# Fitting a minibinder to a methionine-rich surface

A surface rich in methionine poses an awkward problem for a binder. Methionine side chains offer plenty of nonpolar area to bury, but they are flexible and give a partner few directional cues. The site considered here, on the viral A-type inclusion protein from Nonlabens, combined methionine-bearing helices with scattered polar groups and a neighboring loop of proline, tyrosine, glycine and glutamate.

The target sequence, possibly one domain of the protein, was: MKKTLYLIAIALFTLIACKNDPTPEEVALQIQMESYDLLKSEAMKVHDEIMPKMGVLMELKGELVANENDNELSEIATAAENLKASHDAMMSWMQDYSEKFPYGEPTPETKEALDEKLPILEQEVKEIVQLKDRTMLAIENAQELLKK

The starting design, an 84-residue minibinder, was: EDRKITRKELKKVIKKVKRRIKREKRRRGLSPYAEGFANFELRQLEAALEFSEGGGDDGEANISRRDATKILKKISKFFKEDNQ

The predicted pose of the binder on its target:
Amino acid sequence: MKKTLYLIAIALFTLIACKNDPTPEEVALQIQMESYDLLKSEAMKVHDEIMPKMGVLMELKGELVANENDNELSEIATAAENLKASHDAMMSWMQDYSEKFPYGEPTPETKEALDEKLPILEQEVKEIVQLKDRTMLAIENAQELLKK
Amino acid sequence: EDRKITRKELKKVIKKVKRRIKREKRRRGLSPYAEGFANFELRQLEAALEFSEGGGDDGEANISRRDATKILKKISKFFKEDNQ
């Protein structure tokens, strides 16, 4: 009699506890939502690291063109194109990102939306990280050429 | 604590940014780079207003005061450095 009552009470308690505890699906969704928020934060962090360099890109390009000489014409042209390419890629990334991931847009709250948007956002973060590396390299190369 | 600004406050911020961009275009012109940056930051503010819940001017915009201030500071710093 008492053991049966305990088993019923334990079962009721575990059912109540299970209803209060997140399911594996709810945990996975929360992880996806947190990943989404972290990726958006990372994209903006890297963007903010590149933006101070954008003026430097334009200055170096102007200096290369102004100091062009016959002995380095091909290398100067390549360096100037790489500076321009970094600038244009940053402009394109900013336009594309702001359309796909507008600030203040609520984090998606369904697995289906996150399954769709997370790979796209991961690609955006990958692209701007690669753009940062390319930008720093273009700057270093241009500075070396200007030193002669 | 990260408090959201009101929709009224955000509308004022957006107007300030739009006037600043217009002034810089008239005074010096804006390169495609400077225009792209300024429009990106403006779009961030406008999206925060678009994705805010209702409630009129007293309602909350979907951006914290801290983040809105950071955007204003980024724009001001950028235009200051671009002029040098």
């Amino acid at each position: 009699m008492k053991k049966t009552l305990y088993l019923i009470a334990i079962a009721l308690f575990t059912l109540i506890a299970c209803k209060n505890d997140p399911t594996p699906e709810e945990v996975a969704l929360q992880i996806q939502m947190e990943s989404y928020d972290l990726l958006k934060s990372e994209a903006m962090k890297v963007h903010d690291e590149i933006m101070p360099k954008m003026g430097v890109l334009m200055e170096l390009k102007g200096e290369l063109v102004a100091n062009e000489n016959d002995n380095e014409l091909s290398e100067i042209a390549t360096a100037a194109e790489n500076l321009k390419a970094s600038h244009d890629a940053m402009m394109s990334w900013m336009q594309d990102y702001s359309e796909k991931f507008p600030y203040g847009e609520p984090t998606p709250e369904t697995k289906e939306a996150l399954d769709e948007k997370l790979p796209i956002l991961e690609q955006e973060v990958k692209e701007i990280v690669q753009l940062k590396d390319r930008t720093m390299l273009a700057i270093e190369n241009a500075q070396e050429l200007l030193k002669k | 604590e990260d408090r959201k600004i009101t929709r009224k406050e955000l509308k004022k911020v957006i107007k300030k940014v739009k006037r600043r961009i217009k002034r810089e275009k008239r005074r010096r012109g804006l390169s495609p780079y400077a225009e792209g940056f300024a429009n990106f930051e403006l779009r961030q503010l406008e999206a925060a207003l678009e994705f805010s819940e209702g409630g009129g001017d007293d309602g909350e915009a979907n951006i914290s005061r801290r983040d809105a201030t950071k955007i204003l500071k980024k724009i001001s710093k950028f235009f200051k450095e671009d002029n040098q």

Every structure and outcome here was computed, and none came from a binding experiment.

The binder initially faced the site mainly with its second helix. Its Tyr33, Phe37 and Phe40 lay against the target's helices, while its Gln44, Ala47, Ala48 and Phe51 followed the target's loop. On the binder's third helix, Asp67 hydrogen-bonded to target Tyr103, and Lys74 formed a salt bridge with target Asp48. Each variant was made from, and compared with, the current lead, meaning the best design up to that point.

## 1. Binder positions 40, 47 and 63

The first variant had isoleucine in place of Phe40, valine in place of Ala47 and tyrosine in place of Ile63. Phe40 had rested among target Met44, His47, Met94 and Ser98. Ala47 had touched target Pro102 and Tyr103, and Ile63, in a binder loop, had also met that tyrosine.

The variant scored far below the starting design, and no reliable bound arrangement emerged. Losing a broad aromatic ring or crowding target Tyr103 could each have been responsible.

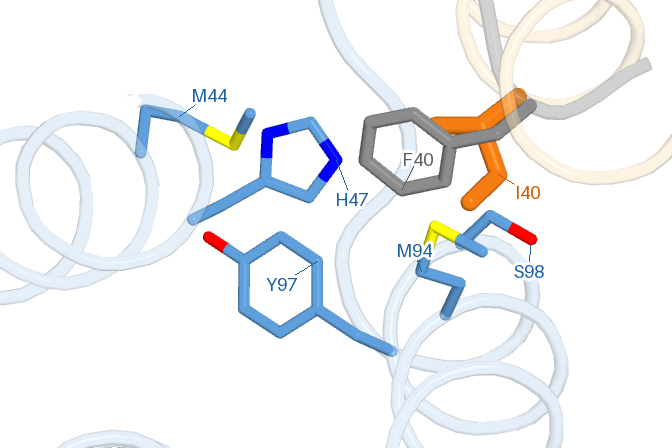
Isoleucine in place of Phe40 is overlaid on the earlier pose near target Met44, His47 and Met94, with the old side chain gray, the new one orange and target residues blue. These views use one predicted model apiece and draw its polar contacts as dashes; the text follows the consensus of the predictions, so the two can differ.

## 2. Binder position 33

This variant put phenylalanine in place of Tyr33, which had touched target Met51, Met54 and His87 and hydrogen-bonded to the backbone of that Met51.

The predicted effect was negative, and the binder's placement became uncertain. Because the swap removed only a hydroxyl, that group probably helped to position the ring or suited its partly polar surroundings.

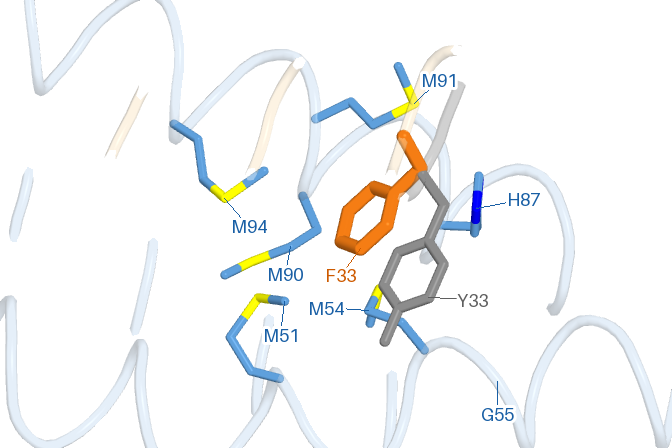
Phenylalanine in place of Tyr33 is shown with target Met51, Met54 and His87.

## 3. Binder positions 44 and 47

Next came aspartate in place of Gln44 and tyrosine in place of Ala47. Both original residues had leaned against target Tyr103, and the alanine had also met target Pro102.

The pair was expected to reduce affinity sharply, and its contacts could not be assigned with confidence. Tyrosine may have been too large for the alanine's space, or aspartate may have brought a poorly solvated charge against the target's ring.

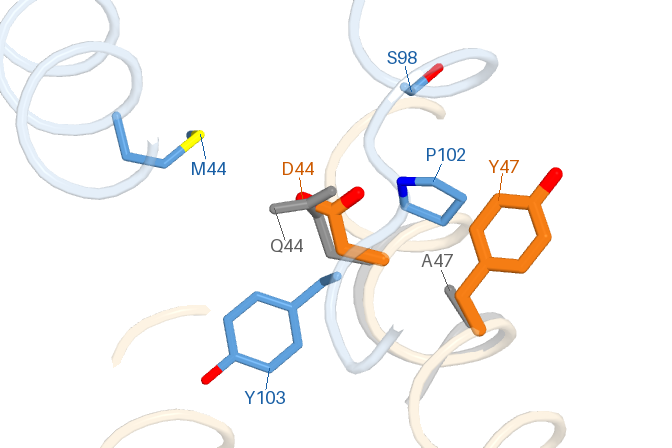
Tyrosine in place of Ala47 and aspartate in place of Gln44 are overlaid on the earlier pose beside target Met44, Pro102 and Tyr103.

## 4. Binder positions 36, 47 and 62

The swaps were glutamine in place of Gly36, leucine in place of Ala47 and tyrosine in place of Asn62. Gly36, in the second helix, had only grazed target Met91 and Met94. Ala47 had adjoined target Pro102 and Tyr103, while the loop residue Asn62 had hydrogen-bonded to the backbone of target Gly104.

This combination scored far below the starting design and gave no dependable complex. A third larger residue at position 47 had now accompanied a loss, suggesting limited room, although other swaps were present each time.

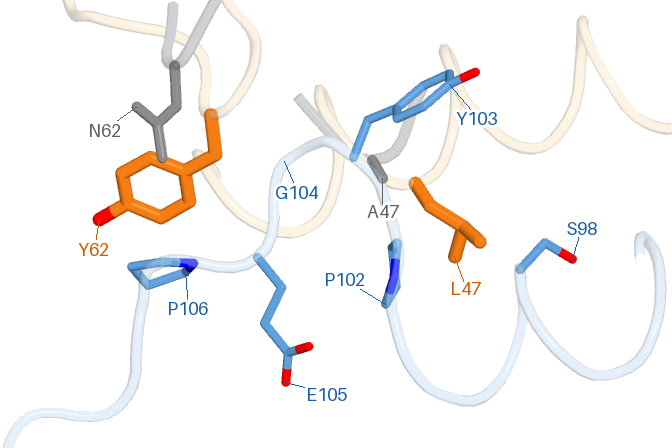
Tyrosine in place of Asn62 and leucine in place of Ala47 appear beside the target loop from Pro102 to Pro106.

## 5. Binder position 40

Arginine in place of Phe40 was the only swap, at a position surrounded by target Met44, His47, Met94 and Ser98.

The predicted effect was strongly negative, leaving the binding geometry unresolved. Methionines pair well with aromatic faces, whereas burying arginine's charge is costly without an acidic partner. That mismatch was the likely cause.

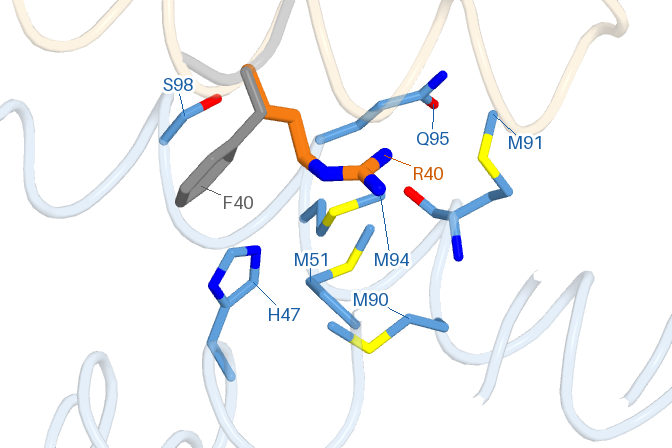
Arginine in place of Phe40 is overlaid on the earlier pose near target His47, Met94 and Ser98.

## 6. Binder positions 31 and 51

This variant carried alanine in place of Ser31 and tyrosine in place of Phe51. Ser31, in a loop, had made no lasting contact, while Phe51 had lain along target Pro102, Gly104, Glu105 and Pro106.

It scored far above the starting design and became the current lead, carrying both swaps forward. Tyr51 kept the same partners, and Ala31 stayed off the interface. Elsewhere, binder Phe37 gained contact with target His47, binder Lys74 settled against its salt-bridge partner, and binder Ala48 lost contact with target Tyr103. Tyrosine may have suited the loop by offering a ring to the prolines and a hydroxyl to the polar surroundings, but no new hydrogen bond appeared, and Ala31 may also have contributed.

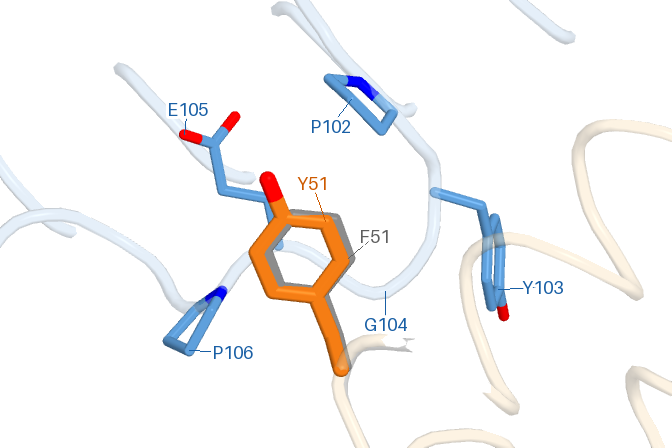
Tyrosine in place of Phe51 is shown with target Pro102, Gly104, Glu105 and Pro106.

## 7. Binder positions 51 and 74

The current lead received alanine in place of Tyr51 and glutamate in place of Lys74. The tyrosine had covered the target's loop, and the lysine had paired with target Asp48.

Together the swaps were expected to reduce affinity greatly, and the binder found no well-defined seat. Alanine could cover little of the loop, and glutamate would turn an attraction into a repulsion, so either was a plausible cause.

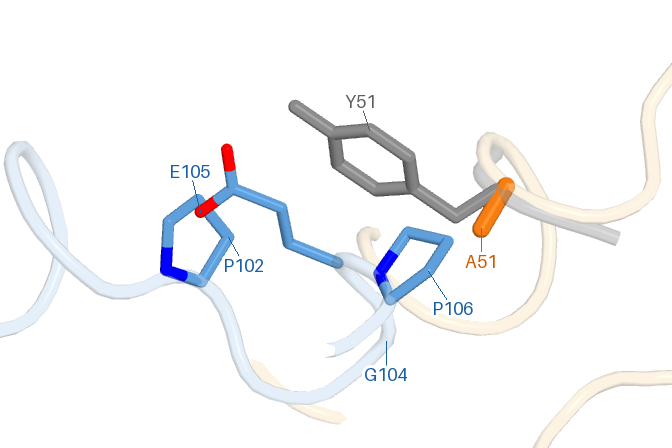
Alanine in place of Tyr51 is overlaid on the earlier pose beside target Pro102, Gly104, Glu105 and Pro106.

## 8. Binder positions 20, 41 and 51

Here the binder had leucine in place of Arg20, histidine in place of Glu41 and phenylalanine in place of Tyr51. Arg20, in the first helix, had lacked a steady target partner. Glu41, in the second, had sat near the similarly charged target Asp48, and Tyr51 had lain along the target's loop.

The variant scored far below the current lead. His41 touched target Met44, Phe51 retained the loop contacts, and Leu20 remained outside the interface. These contacts did not explain the loss, although it fitted a preference for tyrosine at position 51.

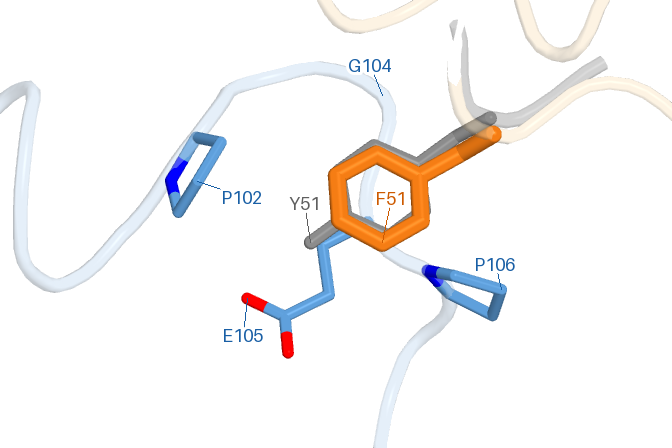
Phenylalanine in place of Tyr51 appears with target Pro102, Gly104, Glu105 and Pro106.

## 9. Binder positions 33, 44 and 62

This variant combined glutamate in place of Tyr33, tyrosine in place of Gln44 and arginine in place of Asn62. In the current lead, Tyr33 had touched target Met54, Gly55, Met58 and His87. Gln44 had met target Tyr103, and Asn62 had hydrogen-bonded to the backbone of target Gly104.

The predicted effect was strongly negative, with no trustworthy model of the complex. A carboxylate probably suited the methionines poorly, though the other swaps could also have disrupted the fit to the loop.

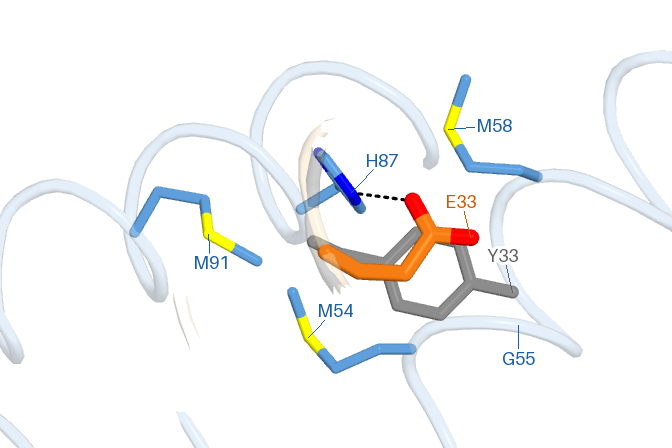
Glutamate in place of Tyr33 is shown with target Met54, Gly55, Met58 and His87.

## 10. Binder position 79

The single swap was isoleucine in place of Phe79, a third-helix residue with no persistent target contact.

It scored far below the current lead, and the binder could no longer be placed reliably. Interface contacts offered no explanation. The ring may have supported the binder's own fold, and with it the alignment of the contacting helices.

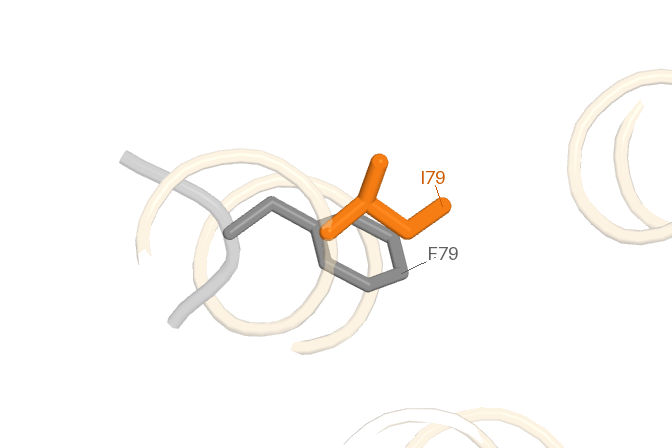
Isoleucine in place of Phe79 is shown with no target residue close enough to draw.

## 11. Binder positions 20, 50 and 59

The swaps were leucine in place of Arg20, lysine in place of Glu50 and alanine in place of Gly59. These sat in the first helix, the second helix and a loop, respectively, and none had steadily touched the target.

The set was expected to enhance affinity, and all three swaps passed into the current lead. The new residues also lacked steady target contacts, so any benefit was probably indirect, perhaps through a stiffer loop or altered surface charge. Leu20 had also appeared in the eighth variant, a reminder that a combined result cannot judge each member.

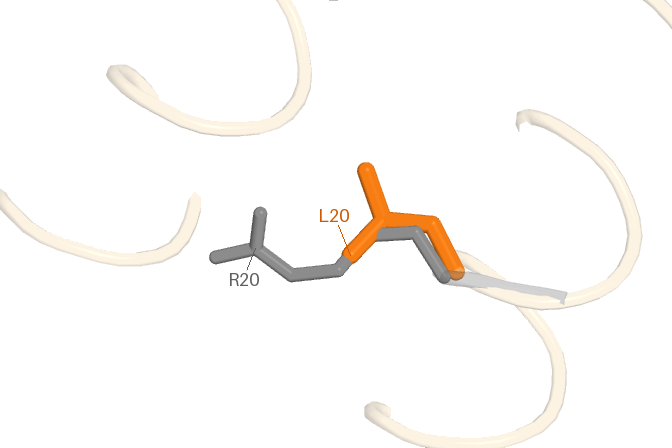
Leucine in place of Arg20 is shown with no target residue within drawing distance.

## 12. Binder positions 36, 41 and 51

This variant had alanine in place of Gly36, histidine in place of Glu41 and arginine in place of Tyr51. Gly36 had skimmed target Met91 and Met94, Glu41 had neighbored target Asp48, and Tyr51 had reached across target Pro102 and Pro106.

The predicted effect was large and negative, and no convincing bound structure resulted. Loss of the ring at position 51 was a plausible cause. However, His41 had now featured in two poorly scoring variants, and Ala36 could not be cleared either.

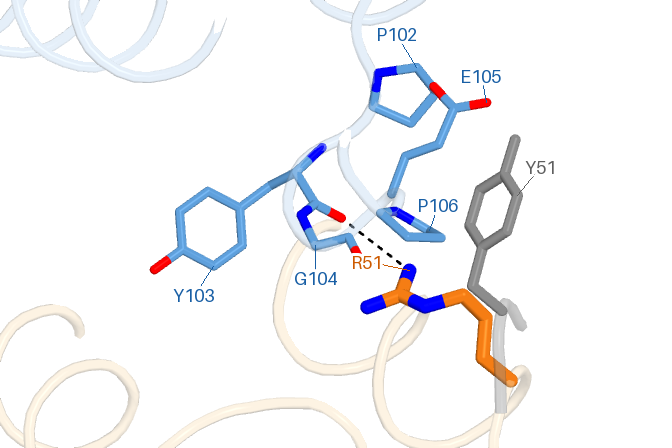
Arginine in place of Tyr51 appears beside the target loop from Pro102 to Pro106.

## 13. Binder position 44

Isoleucine in place of Gln44 was tried alone. In the current lead, the glutamine had touched target Met44 and Tyr103.

The swap was expected to reduce affinity substantially, and it left the interface undefined. Isoleucine branches close to the backbone and may have fitted badly where a slender, flexible side chain with a polar tip had been. Nonpolar neighbors did not guarantee a benefit from a greasier residue.

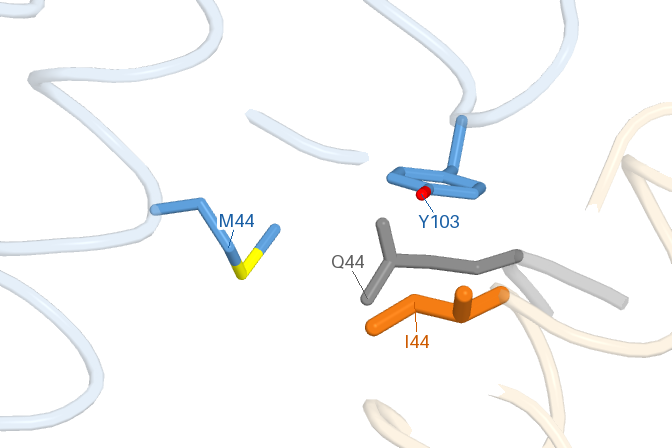
Isoleucine in place of Gln44 is shown with target Met44 and Tyr103.

## 14. Binder position 32

This variant put glutamate in place of Pro32, which had lightly brushed target Met91 from the start of the second helix.

It scored above the current lead and replaced it. Glu32 made only glancing contact with target His87 and Met91, too little to explain the gain clearly. A negative charge often stabilizes the amino-terminal end of a helix, and that may have applied here.

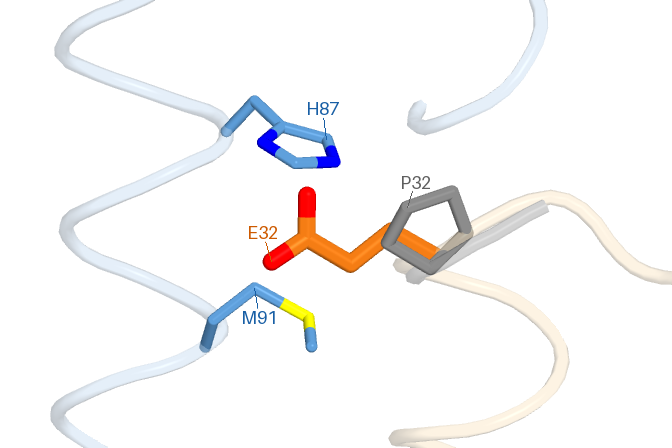
Glutamate in place of Pro32 appears with target His87 and Met91.

## 15. Binder position 78

The next swap was methionine in place of Phe78, a third-helix residue that had rested against target Met51 in the current lead.

The predicted effect was negative. Met78 preserved that contact, but binder Tyr33 lost touch with target Met58. A flexible chain may have supported this part of the interface less well than a rigid ring.

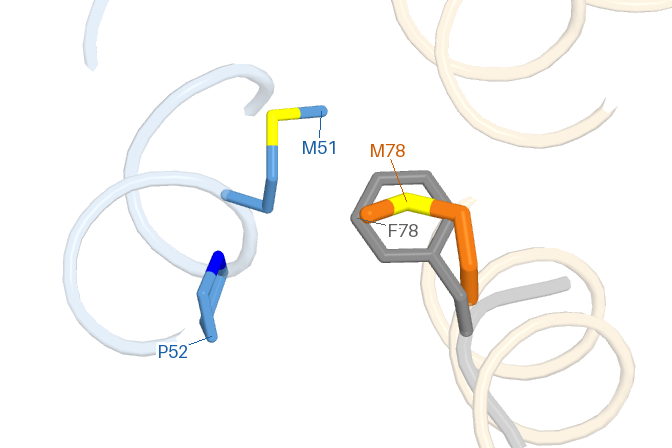
Methionine in place of Phe78 is shown with target Met51 and Pro52.

## 16. Binder position 78 again

Tyrosine in place of Phe78 added a hydroxyl to the ring that had met target Met51.

This variant scored far below the current lead. Tyr78 still touched target Met51, and binder Ala48 regained contact with target Tyr103, but binder Tyr33 lost both target Met58 and His87. Accommodating the hydroxyl may have shifted the binder. The same chemical change had accompanied a gain at position 51, so its value seemed to depend on the surroundings.

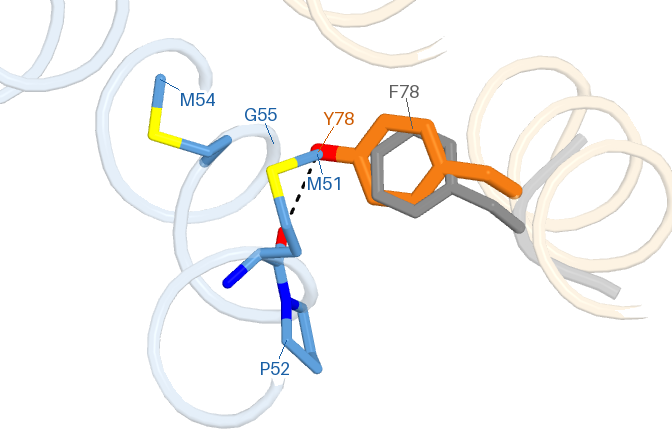
Tyrosine in place of Phe78 appears with target Met51, Pro52, Met54 and Gly55.

## 17. Binder positions 32 and 37

This variant carried leucine in place of Glu32 and glutamine in place of Phe37. Glu32 had just reached target His87 and Met91, while Phe37 had pressed against target His47 and Met51.

The pair was expected to reduce affinity greatly, and the mode of binding became unclear. Replacing an interface ring with a polar amide was a likely cost, though the variant also gave up the previously favorable glutamate.

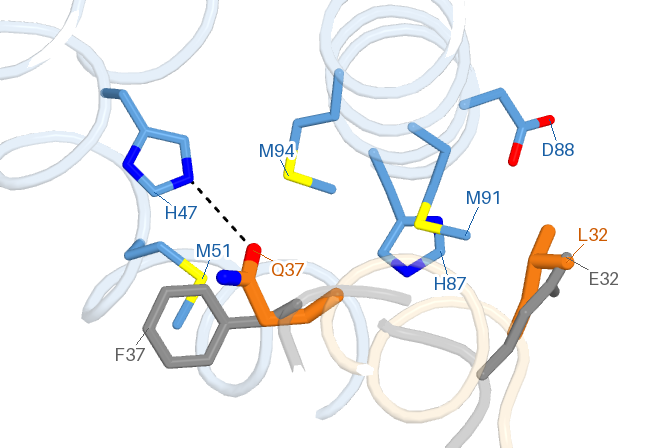
Glutamine in place of Phe37 and leucine in place of Glu32 are shown with target His47, Met51, His87 and Met91.

## The resulting design and the target's preferences

The best design was the fourteenth variant, which scored far above the start and had a confidently predicted interface. It carried Leu20, Ala31, Glu32, Lys50, Tyr51 and Ala59.

Its sequence was: EDRKITRKELKKVIKKVKRLIKREKRRRGLAEYAEGFANFELRQLEAALKYSEGGGDDAEANISRRDATKILKKISKFFKEDNQ

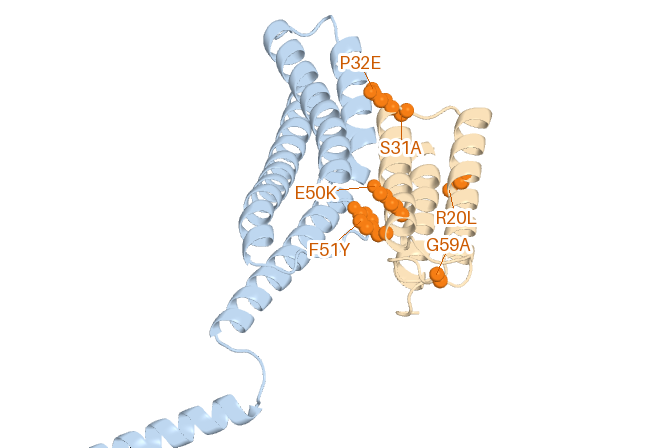
The whole final complex is shown with the target pale blue, the binder pale orange and the side chains that differ from the start as orange spheres.

The predictions favored aromatic side chains against the target's methionine-rich helices: binder Tyr33, Phe37, Phe40 and Phe78. Single swaps supported tyrosine over phenylalanine at 33, phenylalanine over arginine at 40, and phenylalanine over both methionine and tyrosine at 78. Against the target's loop, they favored glutamine over isoleucine at 44, while combined swaps pointed less firmly to tyrosine at 51 and a small residue at 47.

Polar contacts completed the modelled interface. Binder Arg43, Asn62 and Asp67 hydrogen-bonded to target Ser98, the Gly104 backbone and Tyr103, respectively, and binder Lys74 paired with target Asp48, although none was tested alone. At the binder's margin and away from the interface, the predictions favored glutamate at 32 and keeping phenylalanine at 79.

Overall, they argued against trading interface rings for charged or small side chains, crowding target Pro102 and Tyr103, reversing the charge of binder Lys74, or assuming that a residue without target contacts was free to change.